Client: My target is an Hpt domain-containing protein from Marinomonas, possibly just one domain of it. The site is a mostly helical surface, and the binder is a nanobody.

Target: MEEQENLIFDKASFHSRMGHNVQLISIVSKEFVKEASVQLEELKAISETGNRLDISRQAHKLKGSSAEVAGNRMQNVAFSLEQSAKRPESEVSQDTLIEKVVLLEQAFLELKKEIEQNA

Starting nanobody: QVQLVESGGGLVQAGGSLRLSCAASGFTFRRYLMGWYRQAPGKEREFVAAIDNITGDTYYADSVKGRFTISRDNAKNTVYLQMNSLKPEDTAVYYCAVTPLGSDDGPAFRFYWGQGTQVTVSS

A model of the two together, with the target as the first chain:
């Protein structure tokens, strides 16, 4: 496995993947921000139910979405939440999952700020 | 689920032409970007061309402008990449990709990929 950096936004990698095409970068960035916002609101609602399988599935979606824009930190937090939600409550408490949901939203807001400054 | 089937790759001499096609199925996205990326040995995957299925807007990497043309079949979820004036540096595995634009019931934002087709340009 290649080492994964914990950058908020790996701008160089994302822009290179997009061929440095300004219009494409703008469209993809805007779609990511819009969709991730919706999915985070859904995740917060899911976390109130205590349904750990649904939490893990939603975290998996956010992990994949953040990877597409080279949001390495958000991707790492989403992965951590996904894996934690797969463990039983005796190993990872529901309070810990809720903390990770808060951290994931924080990571998203940081990524959004970086994308909007650099896209 | 999402299926992308690429064809048209092969070996061609520099200066030659190839036409790639990609047929997409297994999704209900109303609006999407569909296009082509490529990956040469030891390099990261890079953008080549894309088309918006609703607006018809096209996007190209600078390295292929004027040589490559993306188009789509209005009756099908199929895109084509006409590659003219091919150079050895165009040698790569070419991947078809689709990404949804817009969200009705919260579909995941992500790129969906084909398995790739090899294009080799000999000098």
């Amino acid at each position: 496995m290649e080492e994964q950096e914990n950058l908020i936004f790996d701008k160089a990698s994302f822009h290179s993947r997009m061929g440095h095409n300004v219009q494409l970068i703008s469209i993809v960035s805007k779609e990511f921000v819009k969709e991730a916002s919706v999915q985070l609101e859904e995740l917060k609602a899911i976390s109130e139910t205590g349904n750990r399988l649904d939490i893990s599935r939603q975290a998996h979606k956010l992990k994949g979405s953040s990877a597409e824009v080279a949001g390495n930190r958000m991707q790492n937090v989403a992965f951590s939440l996904e894996q934690s939600a797969k463990r039983p409550e005796s190993e990872v408490s529901q309070d810990t999952l809720i903390e990770k949901v808060v951290l994931l939203e924080q990571a998203f807001l940081e990524l959004k700020k970086e994308i909007e400054q650099n896209a | 689920q999402v299926q992308l089937v690429e064809s048209g790759g092969g070996l061609v001499q520099a200066g030659g032409s190839l036409r790639l096609s990609c047929a997409a199925s297994g999704f209900t996205f109303r609006r999407y970007l569909m296009g082509w990326y490529r990956q040469a040995p030891g390099k990261e995957r890079e953008f080549v061309a894309a088309i918006d299925n609703i607006t018809g807007d096209t996007y190209y990497a600078d390295s292929v402008k004027g040589r490559f043309t993306i188009s789509r079949d209005n009756a099908k979820n199929t895109v084509y990449l006409q590659m003219n004036s091919l150079k050895p540096e165009d040698t790569a595995v070419y991947y078809c990709a689709v990404t949804p634009l817009g969200s009705d019931d919260g579909p995941a934002f992500r790129f969906y990929w084909g398995q790739g087709t090899q294009v080799t340009v000999s000098s």

Consultant: Every structure and binding effect we discuss is computed, not measured. Numbering runs sequentially along each chain, without an antibody scheme.

Client: Taking the start as the current lead, what does A to L at position 108, in CDR3, do?

Consultant: It is predicted to weaken binding. A108 rests against target K61, and leucine may be too bulky there, though this candidate has no reliable pose to check.

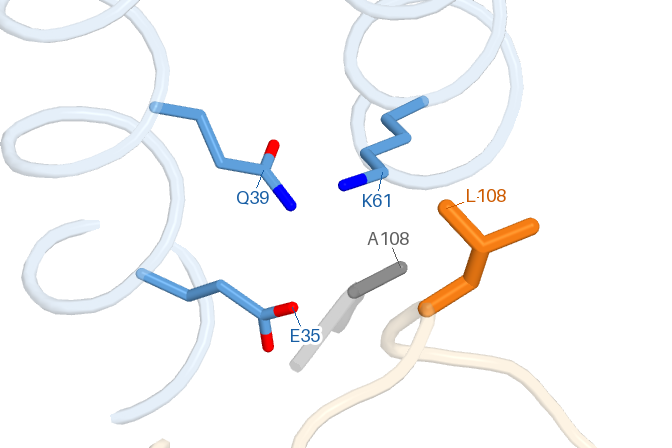
A to L at position 108 near target E35, Q39 and K61, with the old side chain gray, the new orange and target residues blue. These views use one predicted model apiece and draw its polar contacts as dashes; the text follows the consensus of the predictions, so the two can differ.

Client: And next door, F to Y at position 109?

Consultant: Computed binding goes down. F109 nestles among target V28, E31, F32, E35, S65 and E68. Tyrosine's placement is uncertain, but its hydroxyl may be costly to bury in this partly nonpolar pocket.

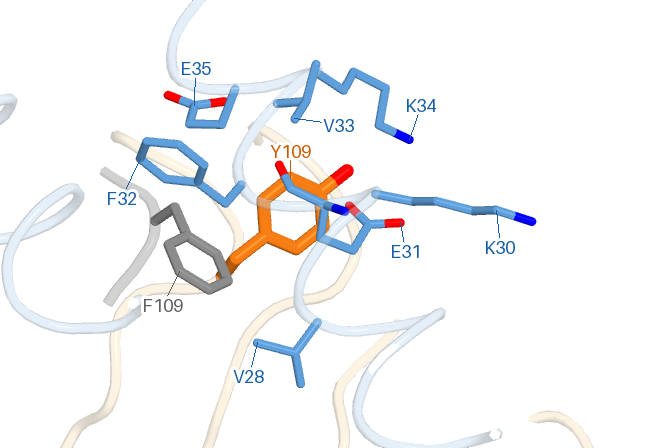
F to Y at position 109, overlaid on the earlier pose near target V28, E31, F32 and E35.

Client: What about L to A at position 101, also in CDR3?

Consultant: Predicted affinity decreases sharply. L101 lies against target I27 and E31. No dependable pose emerges with alanine, whose methyl group probably cannot cover that surface.

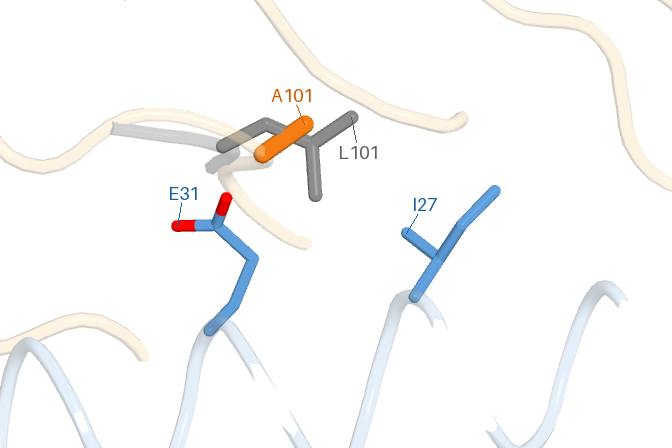
L to A at position 101, overlaid on the earlier pose beside target I27 and E31.

Client: And L to D at position 101?

Consultant: That is a far poorer predicted binder too, with an unresolved pose. Aspartate would put negative charge beside the target's nonpolar I27 and acidic E31, plausibly suiting neither. The start remains the current lead.

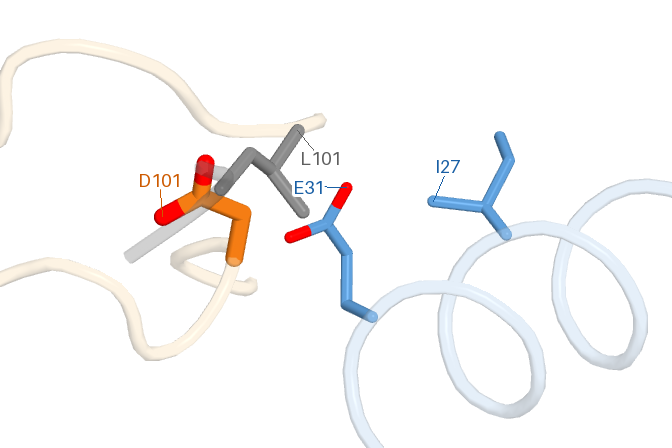
L to D at position 101, with target I27 and E31.

Client: Suppose L to I at position 33, in CDR1, comes with G to S at position 102, in CDR3?

Consultant: Computed binding is essentially unchanged, so neither is kept. Either residue at 33 only grazes target L24, while S102 loses glycine's backbone hydrogen bond to target E31. The pose shifts, giving binder R31 a salt bridge to target E31 but breaking binder F47's backbone bond to target R17. Gains and losses may cancel.

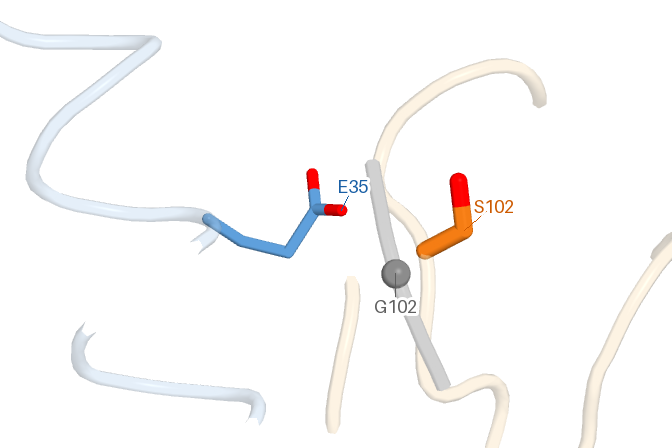
G to S at position 102 near target E35, with the old binder overlaid on the new pose.

Client: How about D to E at position 52, in CDR2, with T to L at position 99, in CDR3?

Consultant: Predicted affinity increases greatly, and this becomes the current lead. T99 has no steady partner, whereas L99 meets target L24. Binder F109 also gains target V69, and binder F111 trades target V28 for M18. Added hydrophobic burial is a plausible cause, since neither residue at 52 holds a target contact, but the two edits cannot be credited separately.

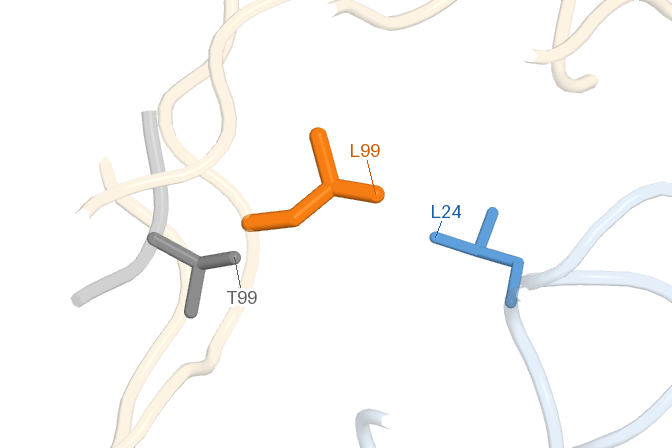
T to L at position 99 near target L24, with the old binder overlaid on the new pose.

Client: From there, what does L to F at position 33 do?

Consultant: The predicted effect is negative. L33 now touches target L24, and phenylalanine reaches target I27 as well. The contacts alone do not explain the loss; perhaps the rigid ring fits awkwardly.

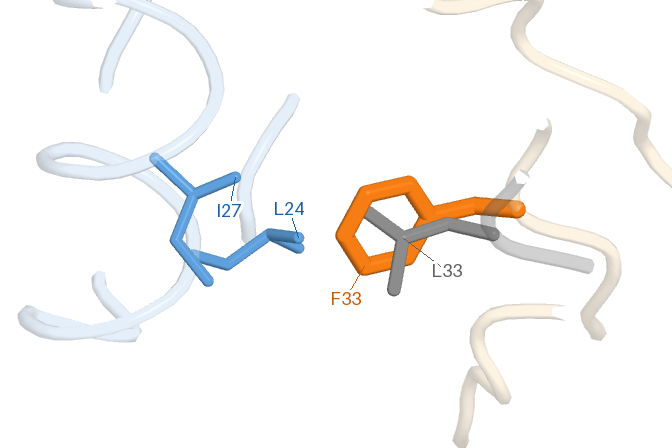
L to F at position 33, with target L24 and I27.

Client: What of L to I at position 99 with F to K at position 111, both in CDR3?

Consultant: Computed binding goes down steeply. In a shifted pose, I99 lets go of target L24. F111's contacts with target M18 and E68 give way to a hydrogen bond from lysine to the backbone of target R17. Lost nonpolar packing at either position could be responsible.

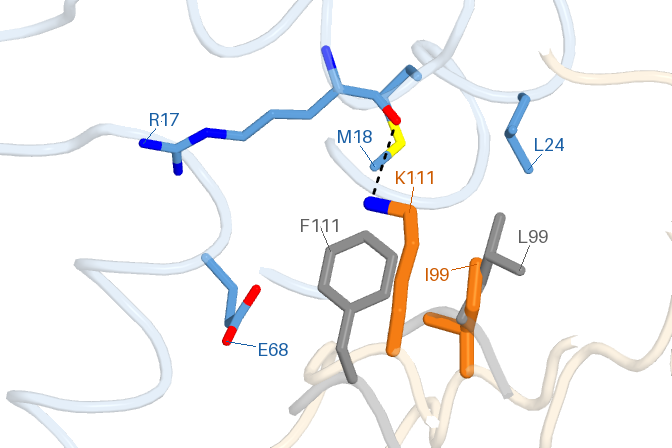
F to K at position 111 and L to I at position 99, with target R17, M18, L24 and E68.

Client: And in the same loop, D to Y at position 104 with F to E at position 109?

Consultant: This candidate is a poorer predicted binder. Position 104 only skims the target before and after. E109 holds none of the ring's contacts, the pose moves, and binder F111 loses its backbone bond to target E68. A carboxylate probably suits that acid-rimmed pocket badly, though its effect is not isolated.

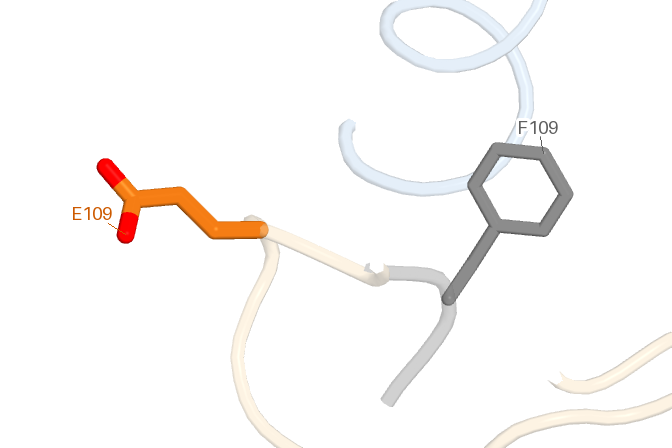
F to E at position 109, with the old binder overlaid on the new pose.

Client: In CDR2, what about Y to N at position 59?

Consultant: Predicted affinity decreases. Y59 spreads across target N21, Q23, L24 and I27, while asparagine keeps only N21. The small amide seems unable to replace a broad ring.

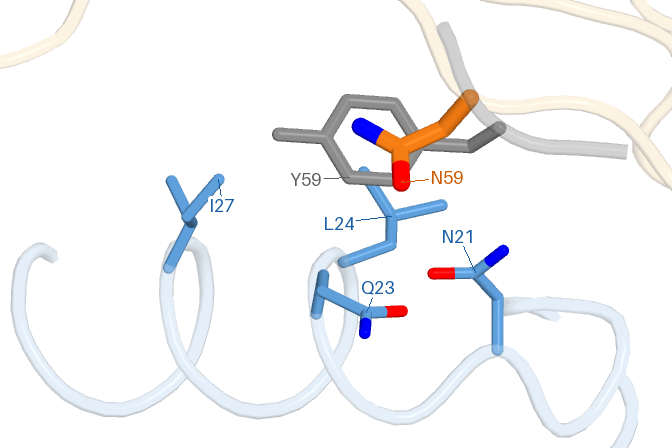
Y to N at position 59, with target N21, Q23, L24 and I27.

Client: What happens with F to N at position 109 plus F to N at position 111?

Consultant: The pair is predicted to weaken binding greatly, and leaves no trustworthy pose. Together the rings cover target M18, V28, F32 and V69, so two polar amides likely strip away much of the hydrophobic core.

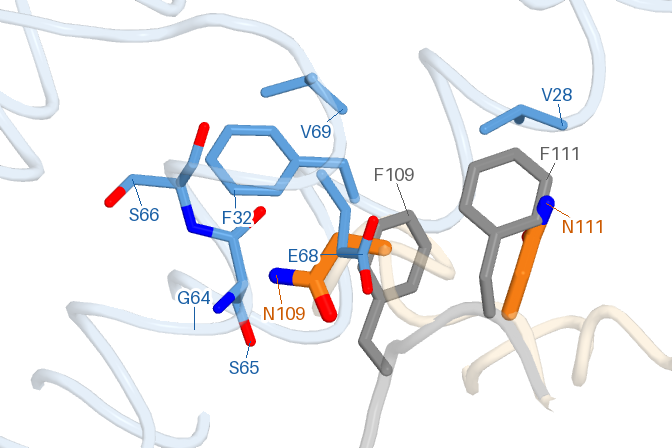
F to N at positions 109 and 111, overlaid on the earlier pose near target V28, F32, E68 and V69.

Client: And G to S at position 102 by itself?

Consultant: Computed binding goes up, making this the current lead. Here serine preserves the backbone hydrogen bond to target E31 and adds contact with target E35. That bond is lost in the earlier paired candidate, so serine's value appears to depend on its surroundings.

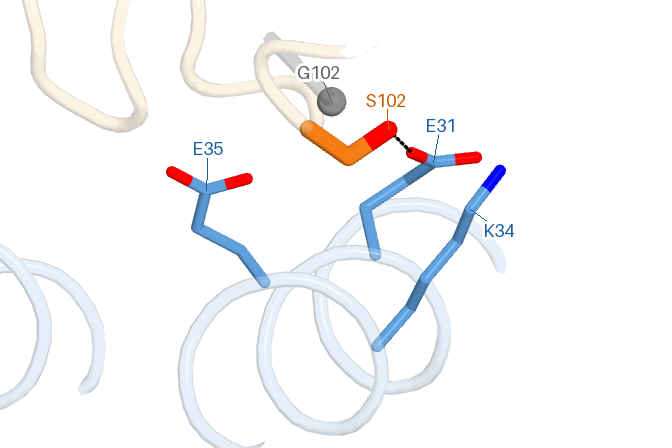
G to S at position 102, with target E31, K34 and E35.

Client: What about S to G at position 102 together with R to Y at position 110, in CDR3?

Consultant: The predicted effect is strongly negative. Glycine now merely brushes target E31 and E35, and tyrosine hardly reaches target E68, against which R110 rests. Undoing the serine presumably explains part of the drop, and removing a positive charge beside E68 may add to it.

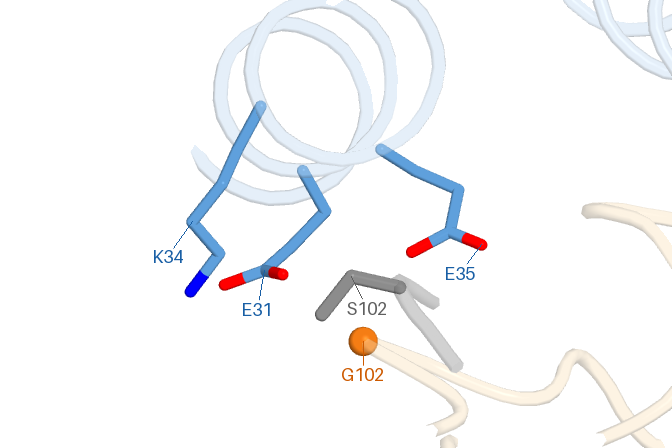
S to G at position 102, with target E31, K34 and E35.

Client: How does F to G at position 111 fare?

Consultant: It gives a much poorer predicted binder, which cannot be placed reliably. F111 covers target M18 and bonds through its backbone to target E68. Glycine removes the ring and may also loosen that backbone.

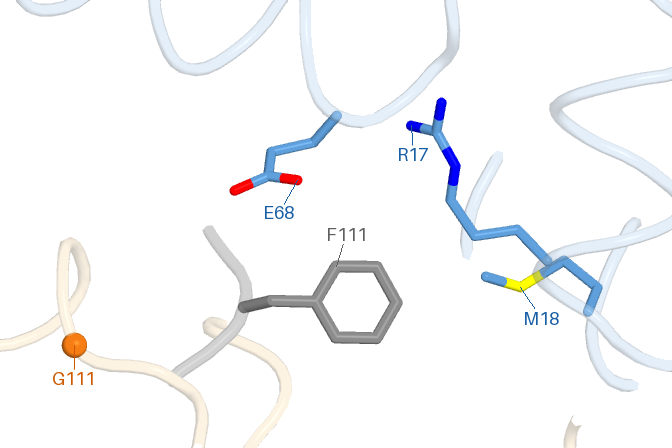
F to G at position 111, overlaid on the earlier pose near target R17, M18 and E68.

Client: And L to F at position 99?

Consultant: Computed binding goes down. L99 lightly touches target L24 in the current lead. Phenylalanine reaches target V28 and E68 instead, but binder P100 and F109 lose E68, and binder L101 loses target E31. The ring seems to gain contacts at its neighbours' expense.

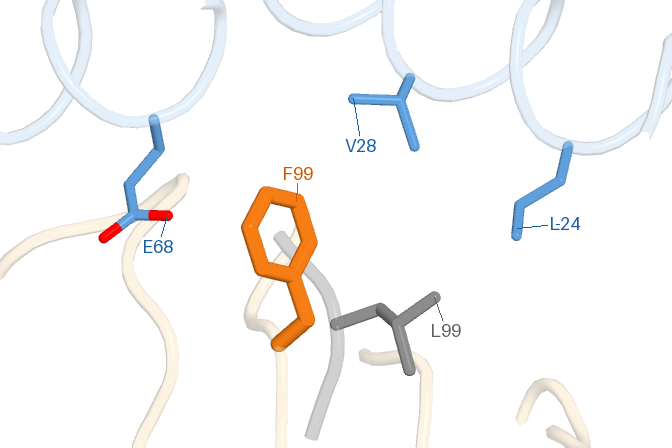
L to F at position 99, with target L24, V28 and E68.

Client: What does L to I at position 33 do alone?

Consultant: It is predicted to strengthen binding and joins the current lead. I33 keeps target L24 and adds I27, while binder L99 gains target M18. Since phenylalanine at 33 also reaches I27, the benefit probably lies in isoleucine's compact, branched shape fitting this version of the interface.

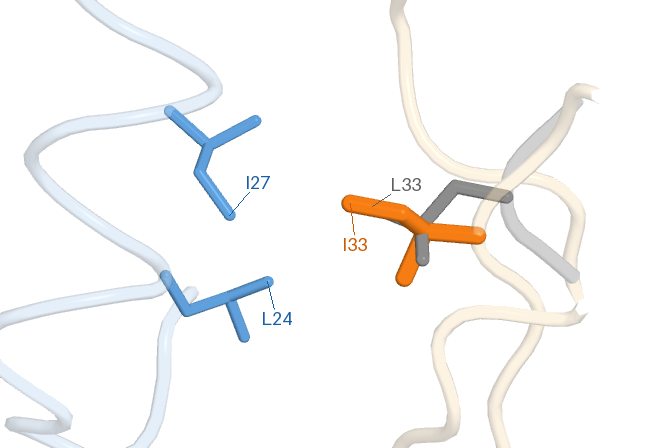
L to I at position 33, with target L24 and I27.

Client: And Y to I at position 59?

Consultant: Predicted affinity decreases sharply. Isoleucine retains target N21 and L24 but loses Q23, and the binder's framework residue F47 comes off target M18. Hydrophobicity alone apparently cannot replace tyrosine's reach and flat face.

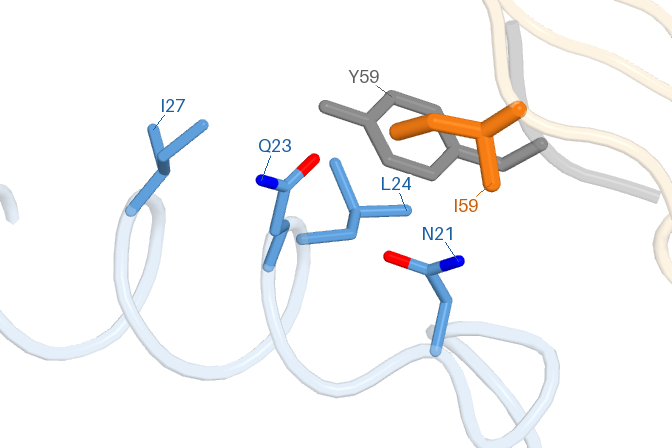
Y to I at position 59, with target N21, Q23, L24 and I27.

Client: Which design is best overall?

Consultant: The one carrying I33, E52, L99 and S102. It is a far better predicted binder than the start, with a confidently modelled interface.

Final nanobody: QVQLVESGGGLVQAGGSLRLSCAASGFTFRRYIMGWYRQAPGKEREFVAAIENITGDTYYADSVKGRFTISRDNAKNTVYLQMNSLKPEDTAVYYCAVLPLSSDDGPAFRFYWGQGTQVTVSS

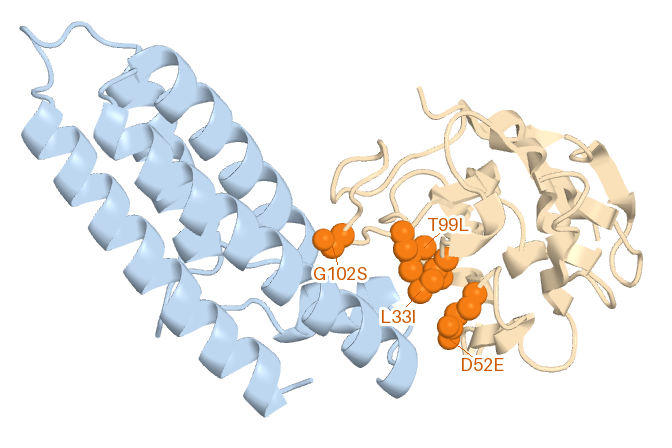
The final complex, with the target pale blue, the binder pale orange and side chains that differ from the start as orange spheres.

Client: So what does this target want from a binder?

Consultant: The predictions favor a closely fitted hydrophobic core with polar contacts at its acidic edge. They favor aromatic rings at three binder positions: F109 against target F32 and V69, F111 over target M18, and Y59 across target N21, Q23 and L24. Around these they prefer aliphatic side chains, with I33 and L99 meeting target L24, and L101 beside target E31, though L99's gain comes paired with E52. At the edge, they favor a small S102 hydrogen bonding to target E31 and E35, and probably R110 beside target E68.

They argue against shrinking Y59, L101 or F111, making 109 more polar, or adding bulk at 33 or 108 or beyond leucine at 99, even where a larger side chain touches more of the target.